The antibody Fv covered a largely helical surface of a bacterial acylphosphatase, where aromatic side chains lay near both basic and acidic ones.

Target sequence: MNESVRLTAWVRGRVQGVGFRWYTRANALRIGELAGFASNLEDGRVQVVAEGPKVGCEELLAWLRTGDTPGRVDGVTEIWDTPRGGYDSFEIR

Starting Fv: VH: EVQLVESGGGLVQPKGSLKLSCAASGFNFSETSMNWVRQAPGKGLEWVARIETSFKNYVTYYADSVKDRFTISRDDSQSMLYLQMNNLKTEDTAMYYCVRYPFPYWGQGTSVTVSS VL: DIQMTQSPASLSASVGETVTITCRASGNINDLLAWFQQKQGKSPQLLVYNAKSLADGVPSRFSGSGSGTQYSLKINSLQPEDFGSYYCQHPGSTSLTFGGGTKLEIK

Structure prediction before any mutation:
Amino acid sequence: MNESVRLTAWVRGRVQGVGFRWYTRANALRIGELAGFASNLEDGRVQVVAEGPKVGCEELLAWLRTGDTPGRVDGVTEIWDTPRGGYDSFEIR
Amino acid sequence: EVQLVESGGGLVQPKGSLKLSCAASGFNFSETSMNWVRQAPGKGLEWVARIETSFKNYVTYYADSVKDRFTISRDDSQSMLYLQMNNLKTEDTAMYYCVRYPFPYWGQGTSVTVSS
Amino acid sequence: DIQMTQSPASLSASVGETVTITCRASGNINDLLAWFQQKQGKSPQLLVYNAKSLADGVPSRFSGSGSGTQYSLKINSLQPEDFGSYYCQHPGSTSLTFGGGTKLEIK
Repeated sequence: MNESVRLTAWVRGRVQGVGFRWYTRANALRIGELAGFASNLEDGRVQVVAEGPKVGCEELLAWLRTGDTPGRVDGVTEIWDTPRGGYDSFEIR
Repeated sequence: EVQLVESGGGLVQPKGSLKLSCAASGFNFSETSMNWVRQAPGKGLEWVARIETSFKNYVTYYADSVKDRFTISRDDSQSMLYLQMNNLKTEDTAMYYCVRYPFPYWGQGTSVTVSS
Repeated sequence: DIQMTQSPASLSASVGETVTITCRASGNINDLLAWFQQKQGKSPQLLVYNAKSLADGVPSRFSGSGSGTQYSLKINSLQPEDFGSYYCQHPGSTSLTFGGGTKLEIK
């Protein structure tokens, strides 16, 4: 039983315009107890921020790396931090 | 390249048992939530059961209509999904589909007929 | 649990017509809704995901719309190959929820 954590992931590849953010949100809602967002960055990456139980954030990260995602994921860089709060759901930004 | 191939359907008498299988390939099965969905002849789609991944300790969920009679299971090393169906009833007659989530793909289905 | 109410249950239309199928959710589903087409004897095929996005290979005469609790699938300029059944679907945290379906028959 772990306290809440903050995952920030940057996903590169063919990940914009292919439904990636929407399926990331669907997966976060399936996992449950995750709040945050997925956002397109100007350089073509998608930023994913998730706060919640570490096991849930790890599940989401595994899916981003190796799950059956739309488009093509070429790599994921992540950092872990303490939660900042301020999210009441998982959104597309 | 994604494939879901269901098998194990057939004709069975009421109160009998049957085990369905679904062979998966072309995607990372072990990190994918898996479902069974059925469709009675001429009727709509009805969700039957879900099994989660190891991240959620393989937790299972069932529709009320099949609870305590059906058992969903998976073997990640062989990329196989199963549905053990016990105490079958005529209303269980349907095409049974193996379905992944959240990026949906459906198999072709396997037919189960429960008839005296 | 979210319930999906799909209408109409059946629909007849001529080639070239425009038809609309609707789904109403019992609570806000925030665009987490898909549309599937099922032709006779086949498994369902994805048409639209996240309420409005067309799946790869789906003709542009299909479109999804709506928000909150009300969603629609529109088929412009109906073609003979469009006949079949259509289902909306909402994935919940523990289950999949389907609308009751719409049988689309071409006159």

Residues are numbered sequentially along each chain. All structures and outcomes were computed, and no affinity was measured. Each variant was built on and compared with the template, the best design up to that point.

## Variant 1

Heavy-chain F55Q+P102K was predicted to bind less well than the template. F55 had rested against target E58, E59 and A62, and P102 against target N27. Both rings gave way to flexible polar side chains, and the complex could not be modelled reliably.

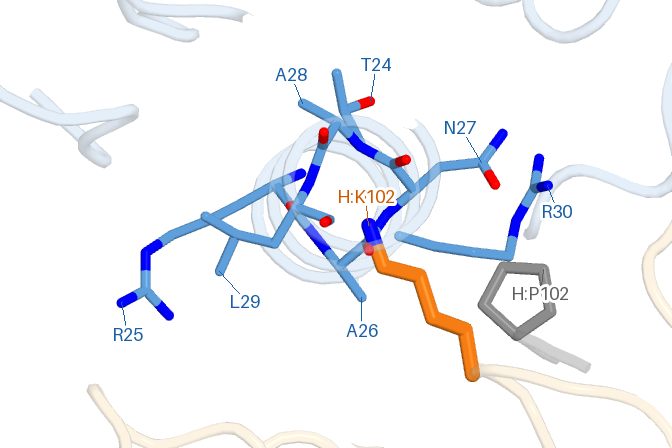
Heavy-chain P102K, overlaid on the template's pose near target A26, N27 and R30, with the old side chain gray, the new one orange and target residues blue. The close-ups each come from a single predicted structure, whose polar contacts are dashed; the text counts only contacts that most of the models share.

## Variant 2

Heavy-chain R50W+Y101L likely made a poorer binder. R50 had only grazed target R30, whereas Y101 lay against it and hydrogen-bonded to the target A26 backbone. Leucine cannot make that side-chain bond, but the variant's placement was uncertain and neither mutation was tested alone.

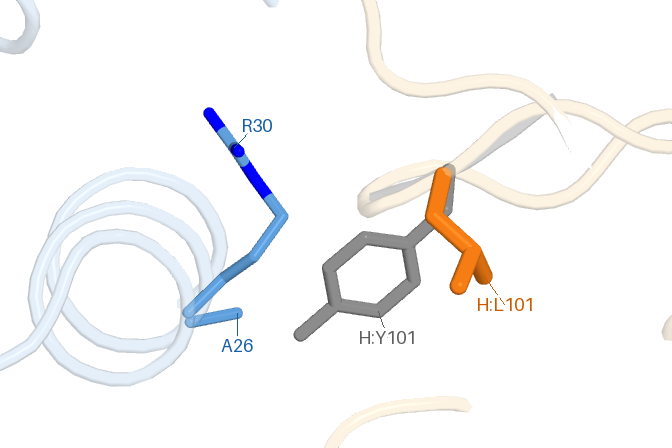
Heavy-chain Y101L with target A26 and R30.

## Variant 3

Heavy-chain K56R moved predicted binding upward. The lysine had touched target I31 and hydrogen-bonded to its backbone. Arginine instead lay against target E59 and formed a salt bridge, which probably outweighed its closeness to the like-charged target R30. This variant became the template.

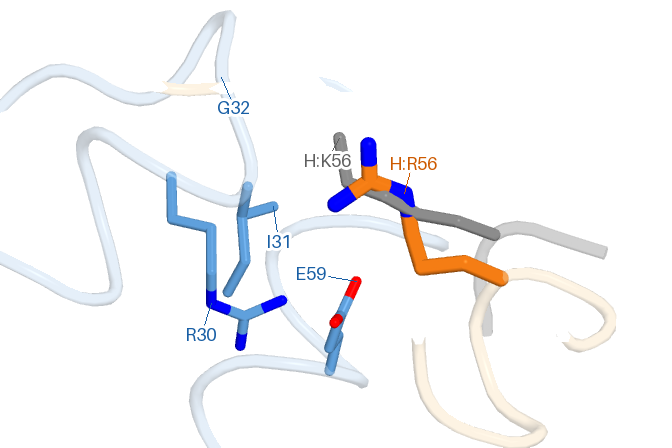
Heavy-chain K56R with target R30, I31 and E59.

## Variant 4

Introducing heavy-chain R100N+F103E severely impaired predicted binding, and no dependable pose emerged. R100 had formed a salt bridge with target D68, and F103 had lain against target Y23. Removing a complementary charge and placing a carboxylate beside an aromatic ring could each have been costly.

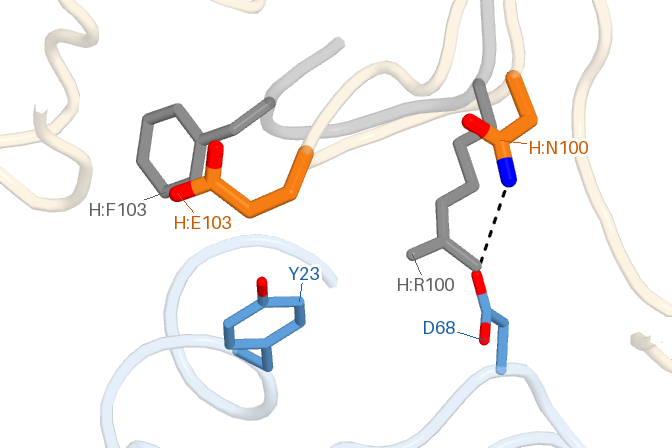
Heavy-chain R100N+F103E with target Y23 and D68.

## Variant 5

Heavy-chain P102A was predicted to reduce affinity. Proline had contacted target Y23 and A26, while alanine kept only Y23, adding a backbone hydrogen bond to it. Heavy-chain Y101 lost its bond to target A26, and heavy-chain S33 its contact with target R30. The rigid proline may have held the loop in a favorable shape.

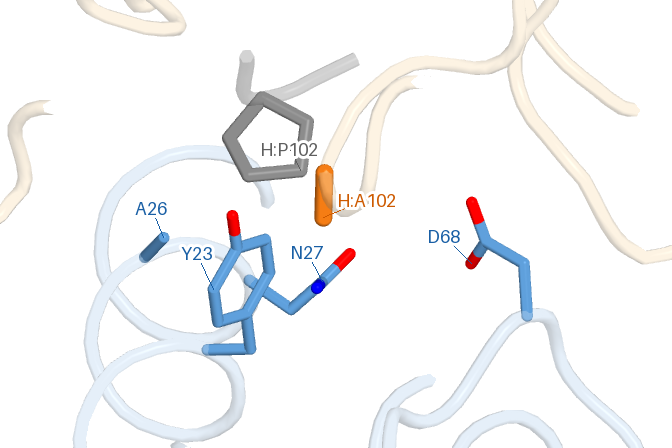
Heavy-chain P102A with target Y23, A26 and N27.

## Variant 6

Heavy-chain T32K+R56M with light-chain S93Y fell far short of the template in predicted binding. Methionine could not retain R56's salt bridge to target E59. T32 had merely brushed target D68, and S93 target L29 and R30, and both became bulkier. With no trustworthy pose, the cause remained open.

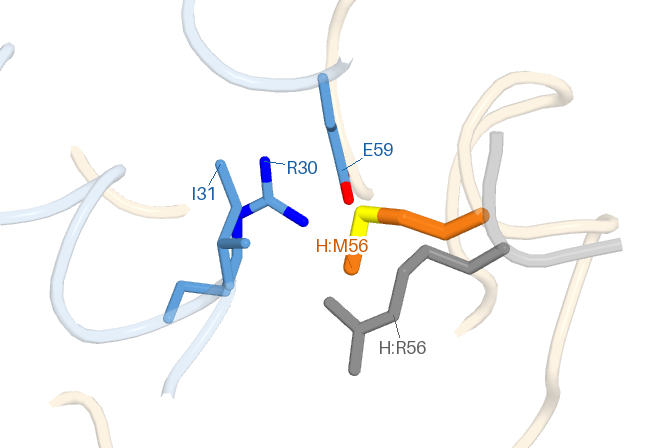
Heavy-chain R56M, overlaid on the template's pose, with target R30, I31 and E59.

## Variant 7

Heavy-chain E31Y+F103I likely gave a better binder. Tyrosine settled against target A62 and T66, which the glutamate had only skimmed in the template. Isoleucine kept phenylalanine's contact with target Y23 and also reached T69 and P70. Improved nonpolar fit at either site may have offset heavy-chain Y101's lost contacts with target A26. Both mutations were carried forward.

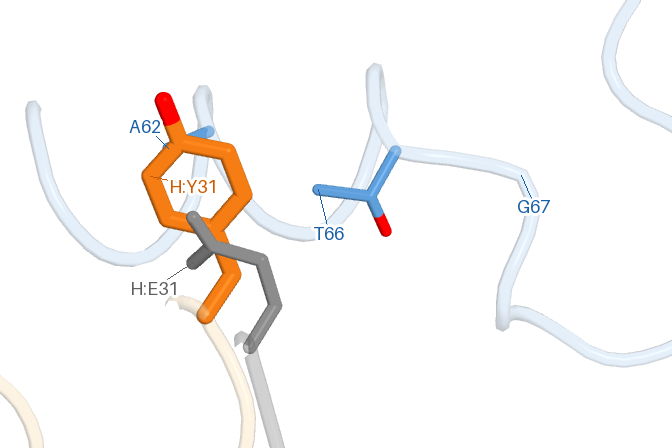
Heavy-chain E31Y with target A62, T66 and G67.

## Variant 8

With heavy-chain Y31F+E52F, predicted binding dropped sharply, and the Fv could not be placed with confidence. Phenylalanine preserved the ring that had met target A62 and T66 from position 31. At position 52 it removed a salt bridge to target R30, plausibly the more damaging change.

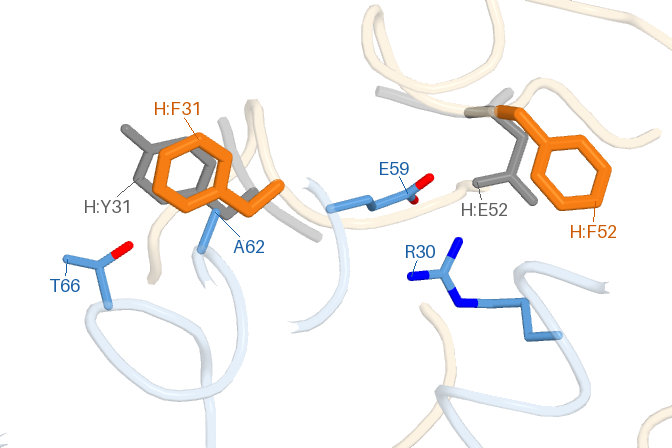
Heavy-chain Y31F+E52F with target R30, E59, A62 and T66.

## Variant 9

Light-chain N50D impaired predicted binding. Like asparagine, the aspartate lay against target W22, and it added a salt bridge to target R25. The contacts did not explain the decline, a reminder that a new charge pair need not improve a design.

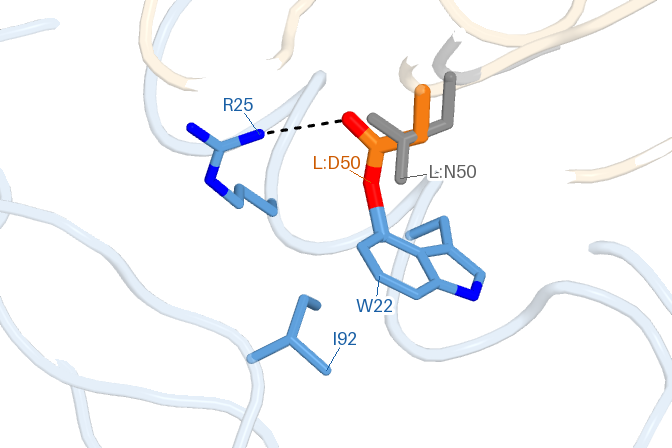
Light-chain N50D with target W22 and R25.

## Variant 10

Heavy-chain P102M+I103L with light-chain Y49K was predicted to reduce affinity greatly. P102 had contacted target N27 and W63, I103 target Y23, T69 and P70, and the framework residue Y49 target G19, W22 and Y23. No reliable complex was obtained, perhaps because so much of the fit around the target's aromatic residues changed at once.

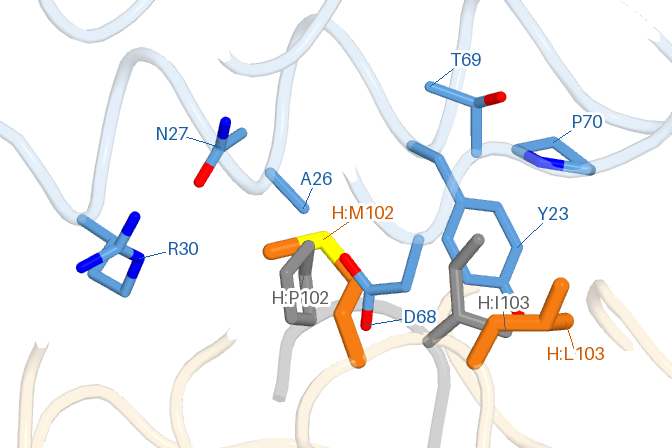
Heavy-chain P102M+I103L with target Y23, N27, T69 and P70.

## Variant 11

Heavy-chain E52I with light-chain S53N was modelled as binding far less well than the template, without a settled pose. S53 had scarcely met target W22. Isoleucine removed E52's repulsion with target E59 but also its salt bridge to target R30, suggesting that the attraction mattered more.

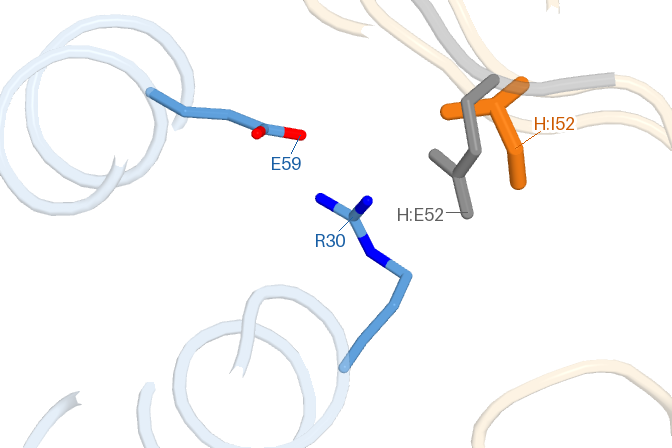
Heavy-chain E52I with target R30 and E59.

## Variant 12

Heavy-chain N28T was likely on par with the template. Threonine stayed against target T66 but lost asparagine's hydrogen bond to that residue's backbone, and heavy-chain R56 lost a bond to the target I31 backbone. Neither bond appeared essential. The template was kept.

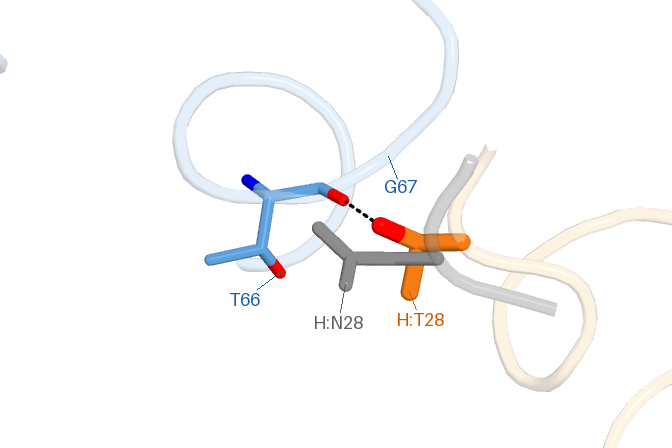
Heavy-chain N28T with target T66 and G67.

## Variant 13

Heavy-chain F27Y+E52S sent predicted binding steeply downward and left the pose uncertain. Tyrosine added only a hydroxyl to the ring beside target D68. Serine, though polar, lacked glutamate's reach and charge, so the loss of the salt bridge to target R30 was again a plausible cause.

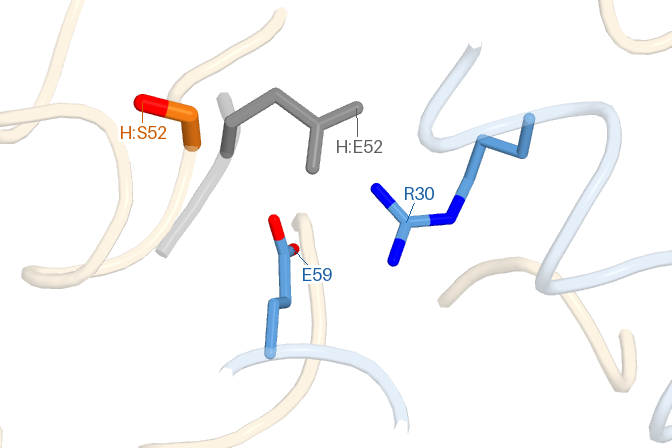
Heavy-chain E52S with target R30 and E59.

## Variant 14

Introducing heavy-chain F27L+F55T greatly weakened predicted binding. F27 had rested on target D68, and F55 had spanned target E58, E59 and A62. Smaller side chains may have covered these surfaces poorly, although no credible pose was available to show it.

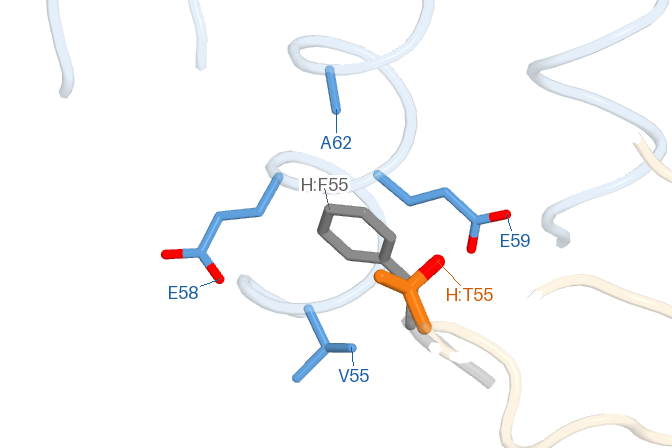
Heavy-chain F55T with target V55, E58, E59 and A62.

## Variant 15

Heavy-chain F27M+E52P with light-chain Y49L was predicted to lower affinity sharply, and its binding mode was unresolved. The mutations removed the ring beside target D68, the charge paired with target R30, and the ring against target G19, W22 and Y23. Any of these losses could have contributed.

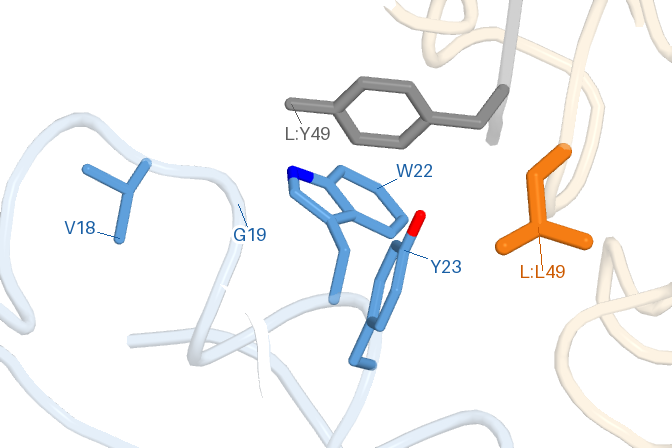
Light-chain Y49L with target G19, W22 and Y23.

## Variant 16

Heavy-chain N28T with light-chain D31N outperformed the template in predicted binding. T28 gave up the bond to the target T66 backbone but stayed against T66, and it hydrogen-bonded to target D68 through both backbone and side chain. D31 had made no lasting contact, while N31 lightly touched target R25. Because N28T alone had been neutral, the gain probably depended on D31N or on the pairing. Both entered the template.

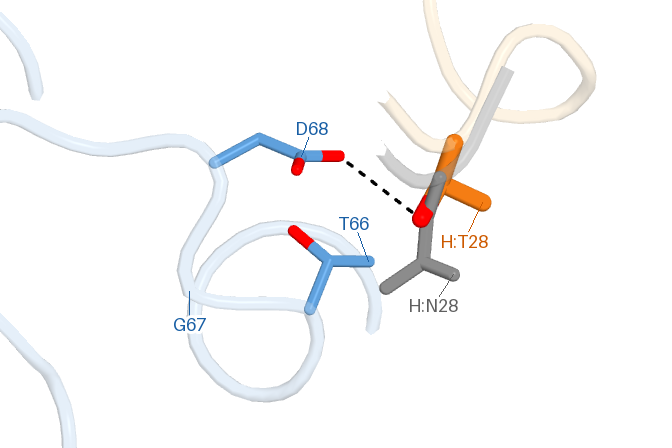
Heavy-chain N28T with target T66, G67 and D68.

## Variant 17

Light-chain N50D+P91L+S93P likely produced a better binder. Position 50 stayed against target W22, this time without a salt bridge. Leucine also reached W22, where P91 had made no steady contact, and light-chain N31 gained a backbone hydrogen bond to it. P93, like the serine, remained peripheral near target R30. Fuller enclosure of the tryptophan may explain the gain, though N50D alone had been unfavorable in an earlier template. All three mutations were kept.

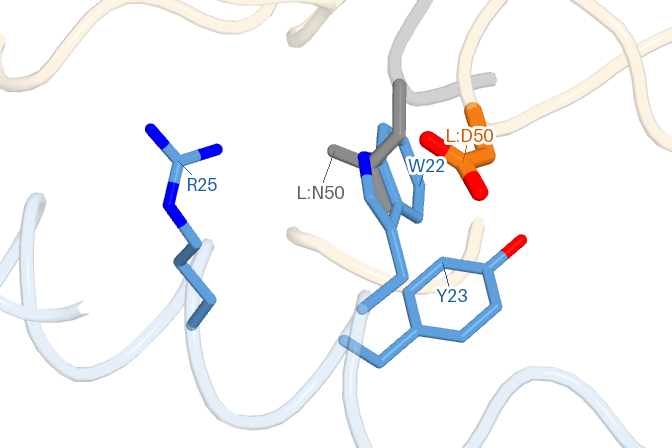
Light-chain N50D with target W22, Y23 and R25.

## The resulting design

Variant 17 was the best design overall, with a confidently modelled interface and far better predicted binding than the starting Fv. It carried heavy-chain N28T+E31Y+K56R+F103I and light-chain D31N+N50D+P91L+S93P.

Final Fv: VH: EVQLVESGGGLVQPKGSLKLSCAASGFTFSYTSMNWVRQAPGKGLEWVARIETSFRNYVTYYADSVKDRFTISRDDSQSMLYLQMNNLKTEDTAMYYCVRYPIPYWGQGTSVTVSS VL: DIQMTQSPASLSASVGETVTITCRASGNINNLLAWFQQKQGKSPQLLVYDAKSLADGVPSRFSGSGSGTQYSLKINSLQPEDFGSYYCQHLGPTSLTFGGGTKLEIK

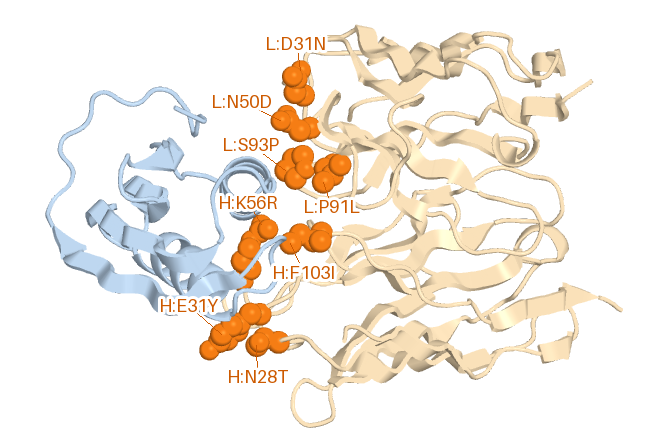
The final complex, with the target pale blue, the Fv pale orange and side chains that differ from the start as orange spheres.

The predictions favored nonpolar cover for the target's aromatic residues. Light-chain L32, Y49 and L91 gathered around target W22, while heavy-chain P102, I103 and P104 met target Y23. Heavy-chain rings at positions 31 and 55 suited the helix bearing target E58, A62 and T66, and a small polar residue at heavy-chain 28 fitted beside target T66 and D68.

Around target R30 and E59, the favored heavy-chain arrangement was glutamate at 52, arginine at 56 and tyrosine at 101. Every variant that replaced heavy-chain E52 fared far worse, although each also carried other mutations.

The predictions argued against losing that acidic side chain, replacing heavy-chain P102, or adding light-chain N50D on its own. With less certainty, since these changes came only in combinations, they also disfavored replacing heavy-chain F27, F55, R100 or Y101 or light-chain Y49, and placing charges against target Y23.